The binder covers a patch of helix, strand and loop on the target, a PIN domain-containing protein from Massilia. The patch is largely hydrophobic, with an arginine and a lysine supplying positive charge. All structures and binding effects described here are computed predictions, not laboratory measurements.

Target sequence: MAIALIDTNIVIDFFNGVPNARKELLYYTDIAVSNITYMEFAIGLRRDVGQGTITTAEFADSMAKLAGLLVIQINQKITDKAIDIRANSILGPNKGIKLPDALILATAESEGRYMVTRDVMGYASPLMRIPYQLSDQGILDLELPQPR

Starting design, a 68-residue minibinder: MLEKYLKRLERYKNSPFAAMVFYEEVMDELMEKYGLSPSSPEYLLAESEFRRFFRRNLPRFYRIYFRR

Folding the sequences together gives this model.
Amino acid sequence: MAIALIDTNIVIDFFNGVPNARKELLYYTDIAVSNITYMEFAIGLRRDVGQGTITTAEFADSMAKLAGLLVIQINQKITDKAIDIRANSILGPNKGIKLPDALILATAESEGRYMVTRDVMGYASPLMRIPYQLSDQGILDLELPQPR
Amino acid sequence: MLEKYLKRLERYKNSPFAAMVFYEEVMDELMEKYGLSPSSPEYLLAESEFRRFFRRNLPRFYRIYFRR
């Protein structure tokens, strides 16, 4: 059975009713987020309620939804793998994979989870899945086959 | 129909989010594929069975999302 790690954008798209997010998520019986993704989501909600762009009720509802997600904590195995991902990416011709993304990718790889995201992230792996992209022109479904 | 979905739901007892994704798909399928209104007995029965699953298997998640 396929299992996934998803990023904040996929979570948001699902709650906003984007059908392409649900279509992808239905492949998995176990869905998690990294500790980094959890922090990004929670910090964003704290900022939004503080700035008044969401109500206290909306903040509470969103935090409750976040509490229902399985969060994978960073351990030494994930740390070591993230070091490899970041360090190897610096040696290439590009700017490299930034440490937060390296930690997310390392979490997915260490857990044997498909990494589901809208972002290219600049990382080649058989576990990477970018099933759709959003733009100001709408949704572009990339028509990925089912995960193995 | 409902028994088939409930058997598949057992796959999700360790992942509240995945179970919720499946739940939403099933409930939309009942409306879109089978033409059931949200007030119909079959729809209400399905909703009740999913709530029972969440209460039994994912009680912390259930208290957060279904306690109202």

The binder's helix 2 provides most of the starting interface, with Phe17 and Val21 against the target's hydrophobic side chains and Glu24, Glu25 and Asp28 around its Arg22. Helix 1, the loop after it and helix 4 also touch the target. All mutations are in the binder, and each candidate is compared with the parent, the best design so far.

Phe17→Gln/Glu24→Arg is predicted to bind far worse than the starting design. In the parent, Phe17 nestles among the target's Ile6, Phe14, Phe15, Leu25, Ile31 and Leu69, while Glu24 forms a salt bridge with target Arg22. The candidate has no reliable placement. A polar amide in a greasy pocket and a positive charge facing an arginine are both plausible causes.

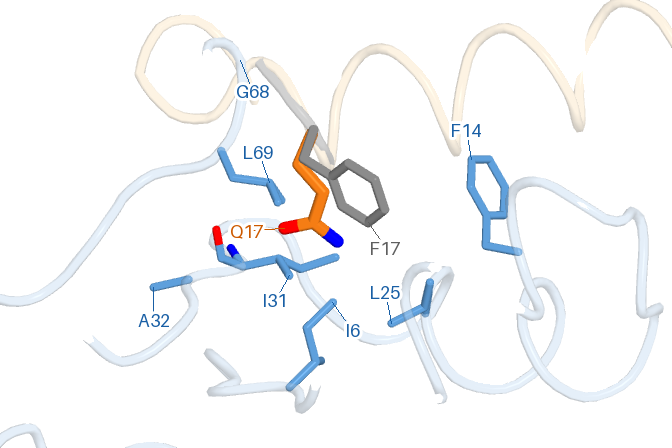
Phe17→Gln laid onto the parent's pose near target Phe14, Leu25, Ile31 and Leu69, with the old side chain gray, the new one orange and target residues blue. Here and below, any dashes link polar atoms that lie close in one sampled model; the discussion ignores those that don't recur across predictions.

Ser15→Thr/Glu25→Lys ranks far worse. The parent's Ser15, in a loop, lies against target Asp30 and hydrogen-bonds to the backbone of target Ile31, and Glu25 pairs with target Arg22. Threonine may crowd the loop and lysine may repel the arginine, but the binding mode is too uncertain to show either.

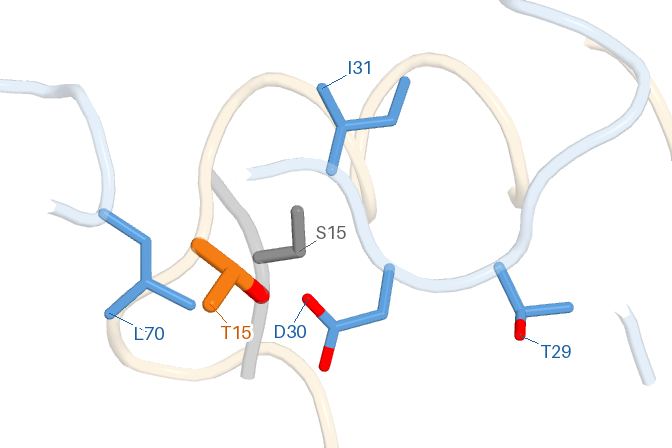
Ser15→Thr beside target Thr29, Asp30, Ile31 and Leu70.

With Ala18→Gln/Glu25→Asp, the design comes out behind in the prediction, and its position on the target becomes unclear. Ala18 sits close against the target's Thr29 and Ile31, where glutamine may not fit. Aspartate keeps the charge of Glu25 but is a carbon shorter, which could weaken its reach to the target's Arg22 and Leu26.

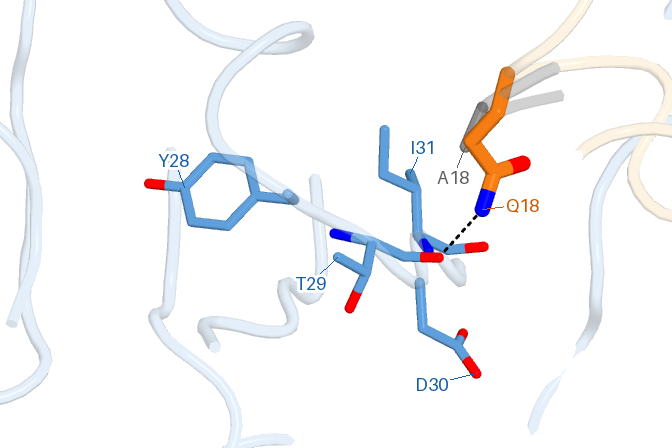
Ala18→Gln with target Tyr28, Thr29, Asp30 and Ile31.

Ser15→Thr/Ile64→Val is predicted to bind far worse. Ile64, on helix 4, rests on the target's Ala64 and Ala67, and valine offers less surface to cover them. No trustworthy pose emerges. The recurrence of Thr15 casts suspicion on its extra methyl group, though it has a companion mutation each time.

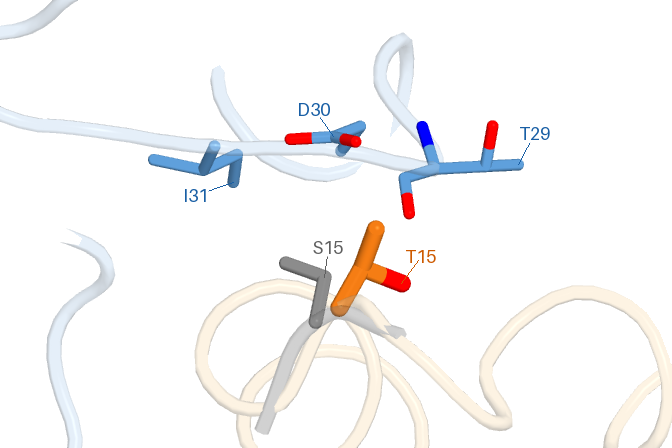
Ser15→Thr laid onto the parent's pose, by target Thr29, Asp30 and Ile31.

Arg11→Lys/Asp28→Ala also ranks far worse. Arg11, on helix 1, lies along the target's Met1 and Thr29, and Asp28 forms a salt bridge to target Arg22. Lysine keeps the charge without arginine's broad, flat tip, and alanine cannot form the bridge. Either loss could account for the poorly defined complex.

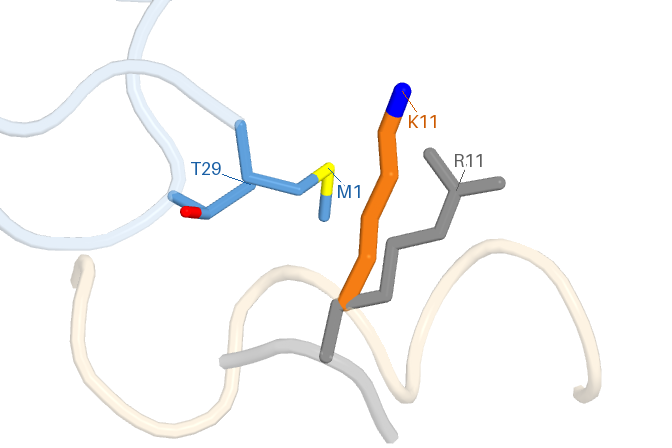
Arg11→Lys near target Met1 and Thr29.

Lys4→Gln/Ser15→Asp falls far behind in the prediction and cannot be placed with confidence. Lys4 has no lasting contact with the target, which makes position 15 the likelier cause. Aspartate there lacks the hydroxyl suited to bonding with the backbone of target Ile31, and would put a negative charge beside target Asp30.

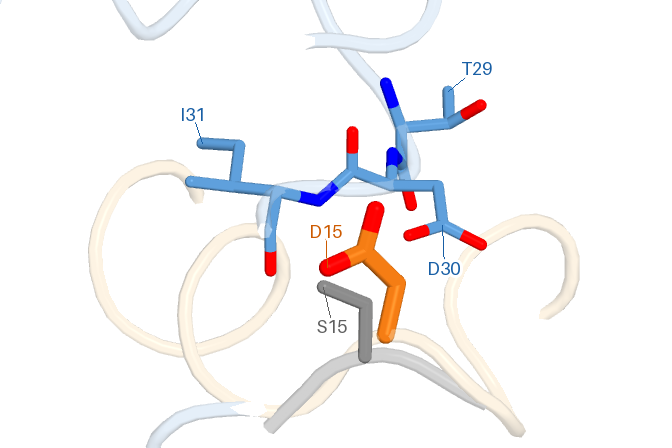
Ser15→Asp laid onto the parent's pose, next to target Thr29, Asp30 and Ile31.

Val21→Ala/Tyr65→Met is predicted to bind worse. Val21 fills the space between the target's Phe14, Leu25 and Leu26, while Tyr65 on helix 4 leans on target Lys65. Alanine probably leaves a gap, and methionine trades a flat ring for a flexible chain, although the new contacts remain unresolved.

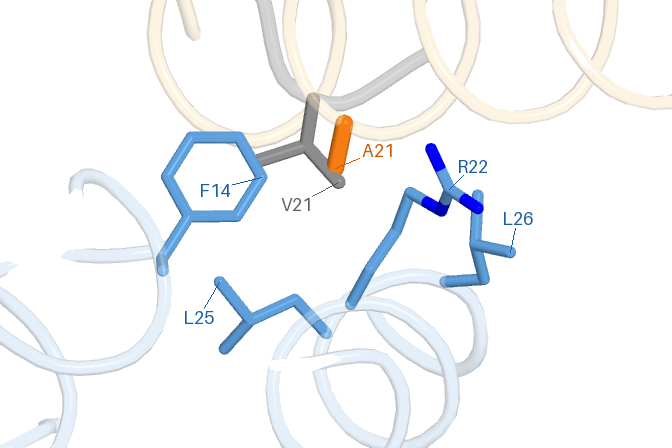
Val21→Ala among target Phe14, Arg22, Leu25 and Leu26.

Phe22→His/Glu24→Ala ranks far worse, without a dependable pose. The binder's Phe22 only grazes target Leu26, whereas Glu24 touches target Phe14 and pairs with target Arg22. Removing the acid may matter, but so may making position 22 more polar, if that ring helps hold the binder's own helices together.

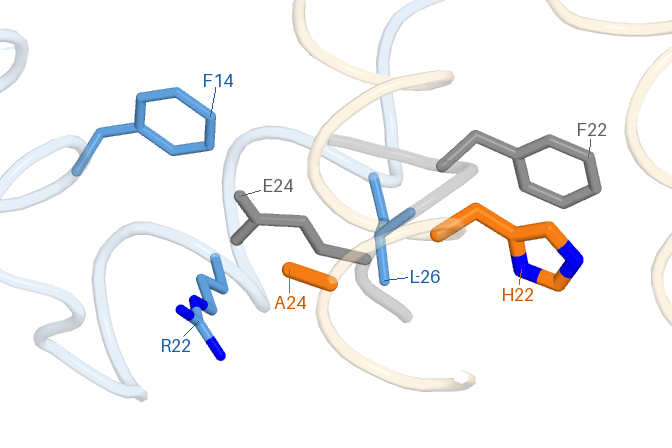
Glu24→Ala and Phe22→His with target Phe14, Arg22 and Leu26.

For Pro16→Glu/Phe22→Asp, predicted binding is far worse and the docking is indeterminate. Pro16 begins helix 2 and sits against target Gly68, whose lack of a side chain lets the ring come close. Both mutations put a charge where a nonpolar ring was, which may suit neither that spot nor the neighborhood of target Leu26.

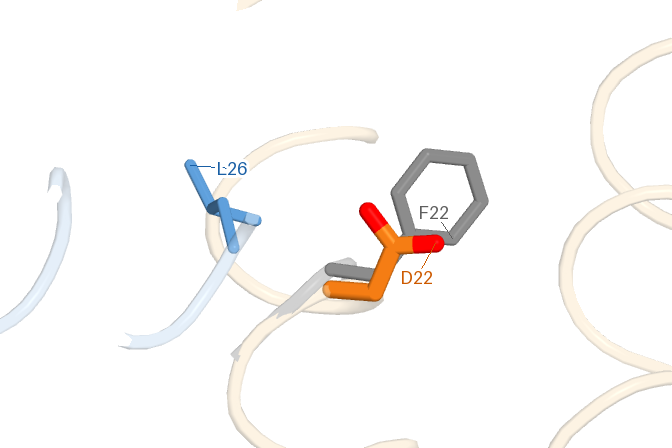
Phe22→Asp near target Leu26.

Arg11→Leu/Ser15→Thr comes out far behind in the prediction. Leucine shortens the side chain that reaches the target's Met1 and Thr29, and threonine again adds a branch near the backbone of target Ile31. The pose is once more uncertain. Thr15 has now ranked far worse with three different partners, which suggests, without isolating the effect, that the loop favors serine.

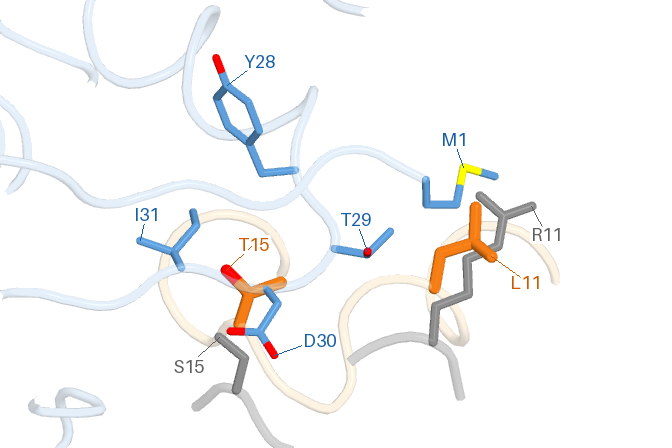
Ser15→Thr and Arg11→Leu by target Met1, Tyr28, Thr29, Asp30 and Ile31.

Arg8→Gln/Arg52→Ser is predicted to bind far better and becomes the parent. Neither position, on helices 1 and 3, holds a steady target contact before or after. Elsewhere, the binder's Phe17 and Met20 gain contact with target Lys65, Met20 also meets target Phe14, and Arg11 leaves target Thr29. The effect appears indirect: shedding positive charge may ease the approach to a basic patch or settle the binder's fold. Neither mutation can be credited alone.

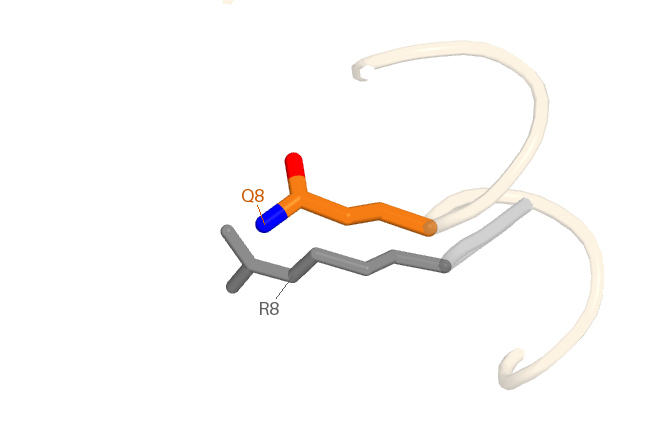
Arg8→Gln, with no target residue close enough to be drawn.

Against this new parent, Ala18→Tyr/Glu25→Trp ranks far worse and finds no well-defined position. A large ring probably cannot fit where Ala18 meets the target's Thr29 and Ile31, echoing the earlier glutamine. Tryptophan adds further bulk and cannot replace the salt bridge from Glu25 to target Arg22.

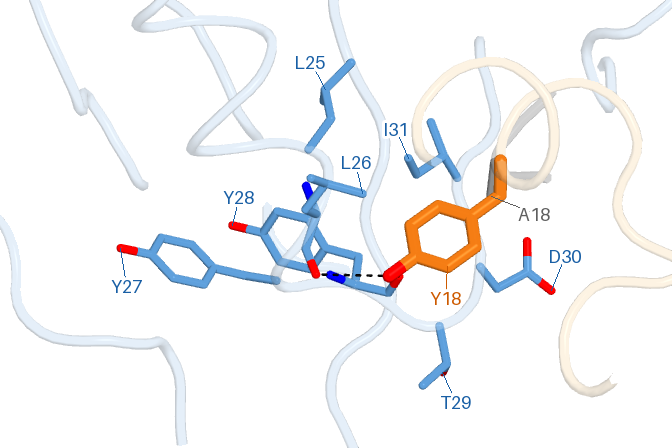
Ala18→Tyr beside the target stretch from Leu25 to Ile31.

Arg11→Glu/Phe17→Tyr is predicted to bind far worse. Arg11 now touches only target Met1, while Phe17 contacts the target's Phe14, Phe15, Ile31, Lys65, Gly68 and Leu69 and forms a backbone-to-backbone hydrogen bond with that glycine. A hydroxyl may be hard to bury there, but with no reliable pose, the charge reversal at position 11 remains a possible cause too.

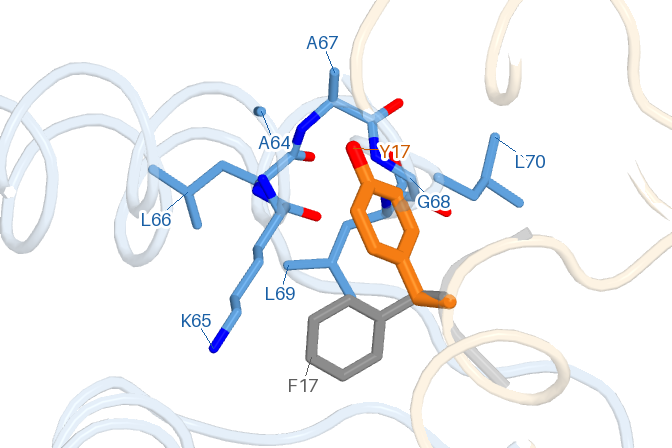
Phe17→Tyr laid onto the parent's pose, near the target stretch from Ala64 to Leu70.

Glu25→Gln/Phe61→Tyr ranks worse. Gln25 still lies against the target's Arg22 and Leu26, but the salt bridge becomes a neutral hydrogen bond. On helix 4, Tyr61 keeps target Gly68 and loses target Ala67. The binder's Phe17 and Met20 slip off target Lys65, and Phe17 off target Gly68, while Phe17 gains target Leu25 and Glu24 gains target Phe14. The lost charge pairing or this rearranged packing could explain the drop.

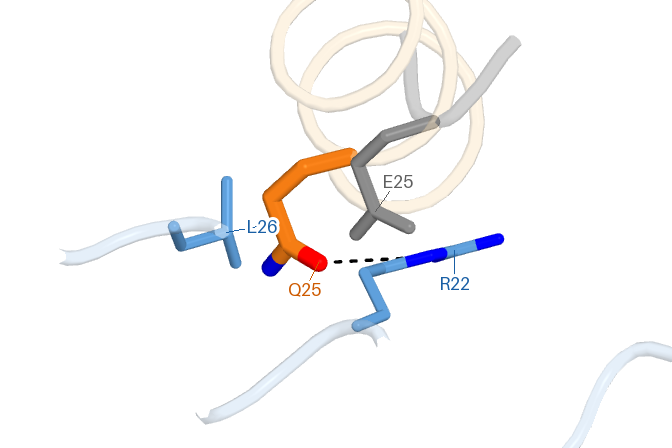
Glu25→Gln with target Arg22 and Leu26.

Arg11→Ala/Phe61→Leu lands far behind in the prediction, with its placement in doubt. Alanine is likely too short to reach target Met1, and leucine lacks the flat face that Phe61 lays over the target's Ala67 and Gly68. The two effects cannot be separated.

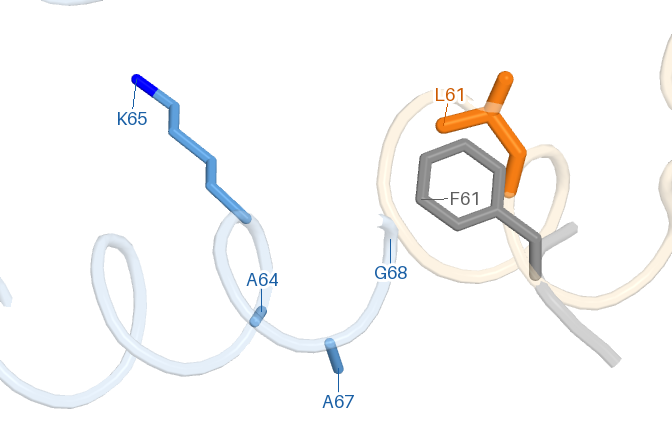
Phe61→Leu near target Ala64, Lys65, Ala67 and Gly68.

Phe17→Arg/Arg60→Glu is predicted to bind far worse. The binder adopts a different pose, in which Arg17 has no steady target contact, and position 60 on helix 4 has none in either design. Burying a charge in the hydrophobic pocket that held Phe17 would be costly, which probably explains the move.

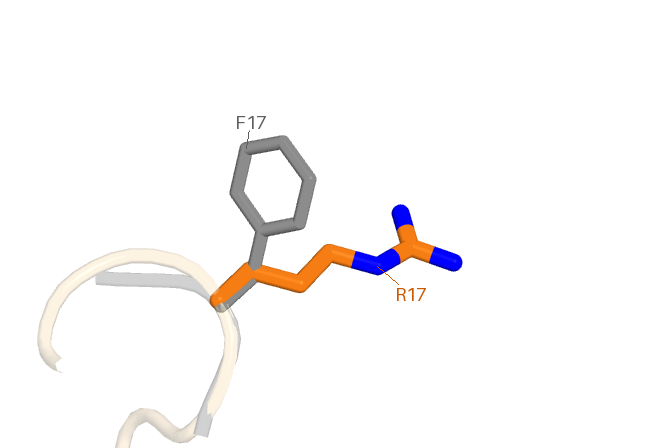
Phe17→Arg with the parent laid onto the new pose, and no target residue close enough to be drawn.

Leu36→Tyr/Ile64→Leu ranks better and is carried forward as the parent. Position 36, in a loop, stays clear of the target. Leu64 only brushes the target's Ala64 and Ala67, where isoleucine sat more firmly, and the binder's Phe61 loses target Ala67. These lighter contacts do not explain the gain. Leucine generally suits a helix better than the β-branched isoleucine or valine, but Tyr36 may equally be responsible.

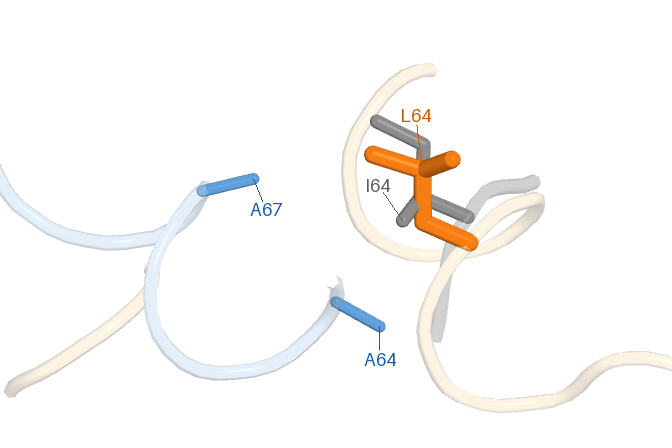
Ile64→Leu beside target Ala64 and Ala67.

Ser40→Asp/Tyr65→Trp comes out far behind this parent in the prediction. Position 40, in a loop, remains off the interface. Trp65 keeps target Lys65 and also reaches target Phe14, but the pose shifts. The binder's Ser15 trades target Asp30 and the Ile31 backbone for target Thr29 and the Tyr28 backbone, and its Tyr12 moves from target Thr29 to Leu26. The larger ring may push the binder out of register, though Asp40 could contribute.

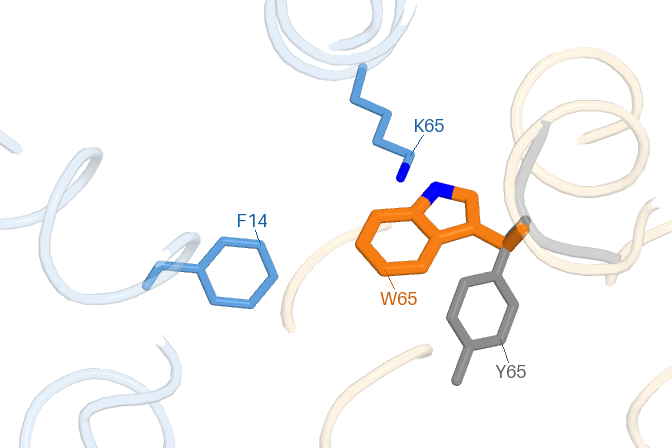
Tyr65→Trp with the parent laid onto the new pose, near target Phe14 and Lys65.

Phe17→Lys/Glu25→Met is predicted to bind far worse. The binder takes up another pose, and neither new side chain keeps a steady hold on the target. The hydrophobic contacts of Phe17 and the salt bridge from Glu25 to target Arg22 disappear together. As with Arg17, a charge seems ill suited to the pocket.

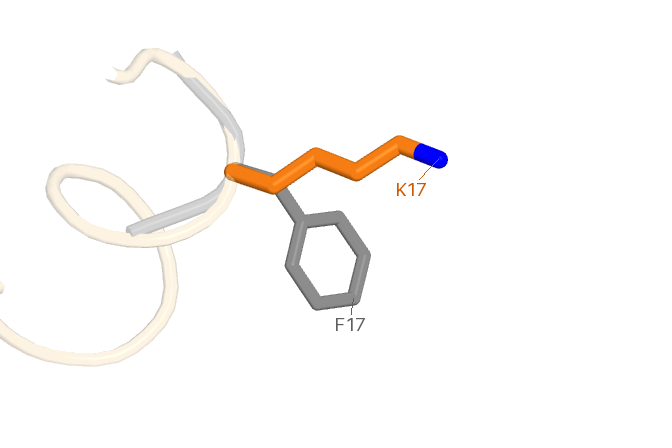
Phe17→Lys with the parent laid onto the new pose, and no target residue close enough to be drawn.

The best design overall carries Arg8→Gln/Leu36→Tyr/Arg52→Ser/Ile64→Leu. It ranks far better than the start, and its interface is predicted with confidence.

Final sequence: MLEKYLKQLERYKNSPFAAMVFYEEVMDELMEKYGYSPSSPEYLLAESEFRSFFRRNLPRFYRLYFRR

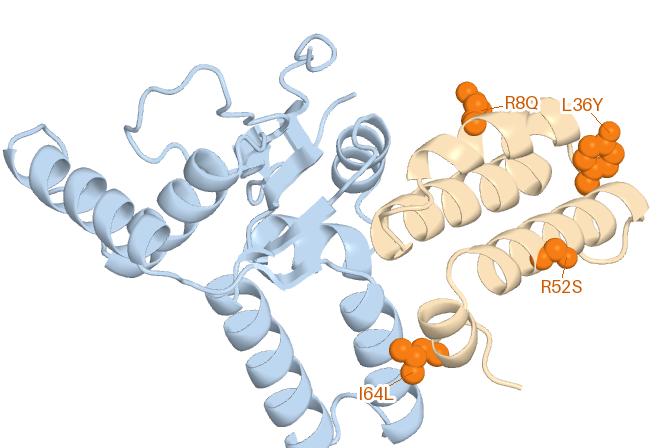
The final complex, with the target pale blue, the binder pale orange and the side chains that differ from the start as orange spheres.

Because mutations came in pairs, the preferences at single positions are inferences. The predictions favor a hydrophobic center on helix 2: phenylalanine at binder position 17 against the target's Phe14, Phe15, Ile31 and Leu69, supported by Met20 and Val21. Next to it they favor compact residues, with Ser15 bonding to the backbone of target Ile31, Pro16 against target Gly68 and Ala18 against target Thr29 and Ile31. The target's positive charges are best met by acids, with Glu25 and Asp28 pairing with its Arg22 and, in the final model, Glu24 with its Lys65.

At the edges, the favored design lays Phe61 over target Gly68 and Tyr65 along target Lys65, while Tyr12 touches target Thr29 and hydrogen-bonds to the backbone of target Leu26. Arg11 and Phe22 are worth keeping despite their modest contacts, since every candidate that replaced either ranked far worse.

The predictions argue against polar or charged groups at binder position 17, added bulk at 15 or 18, tryptophan at 65, and removing or reversing the acidic charges on helix 2. They favor leaving that central face intact and making changes around it, where both predicted gains arose.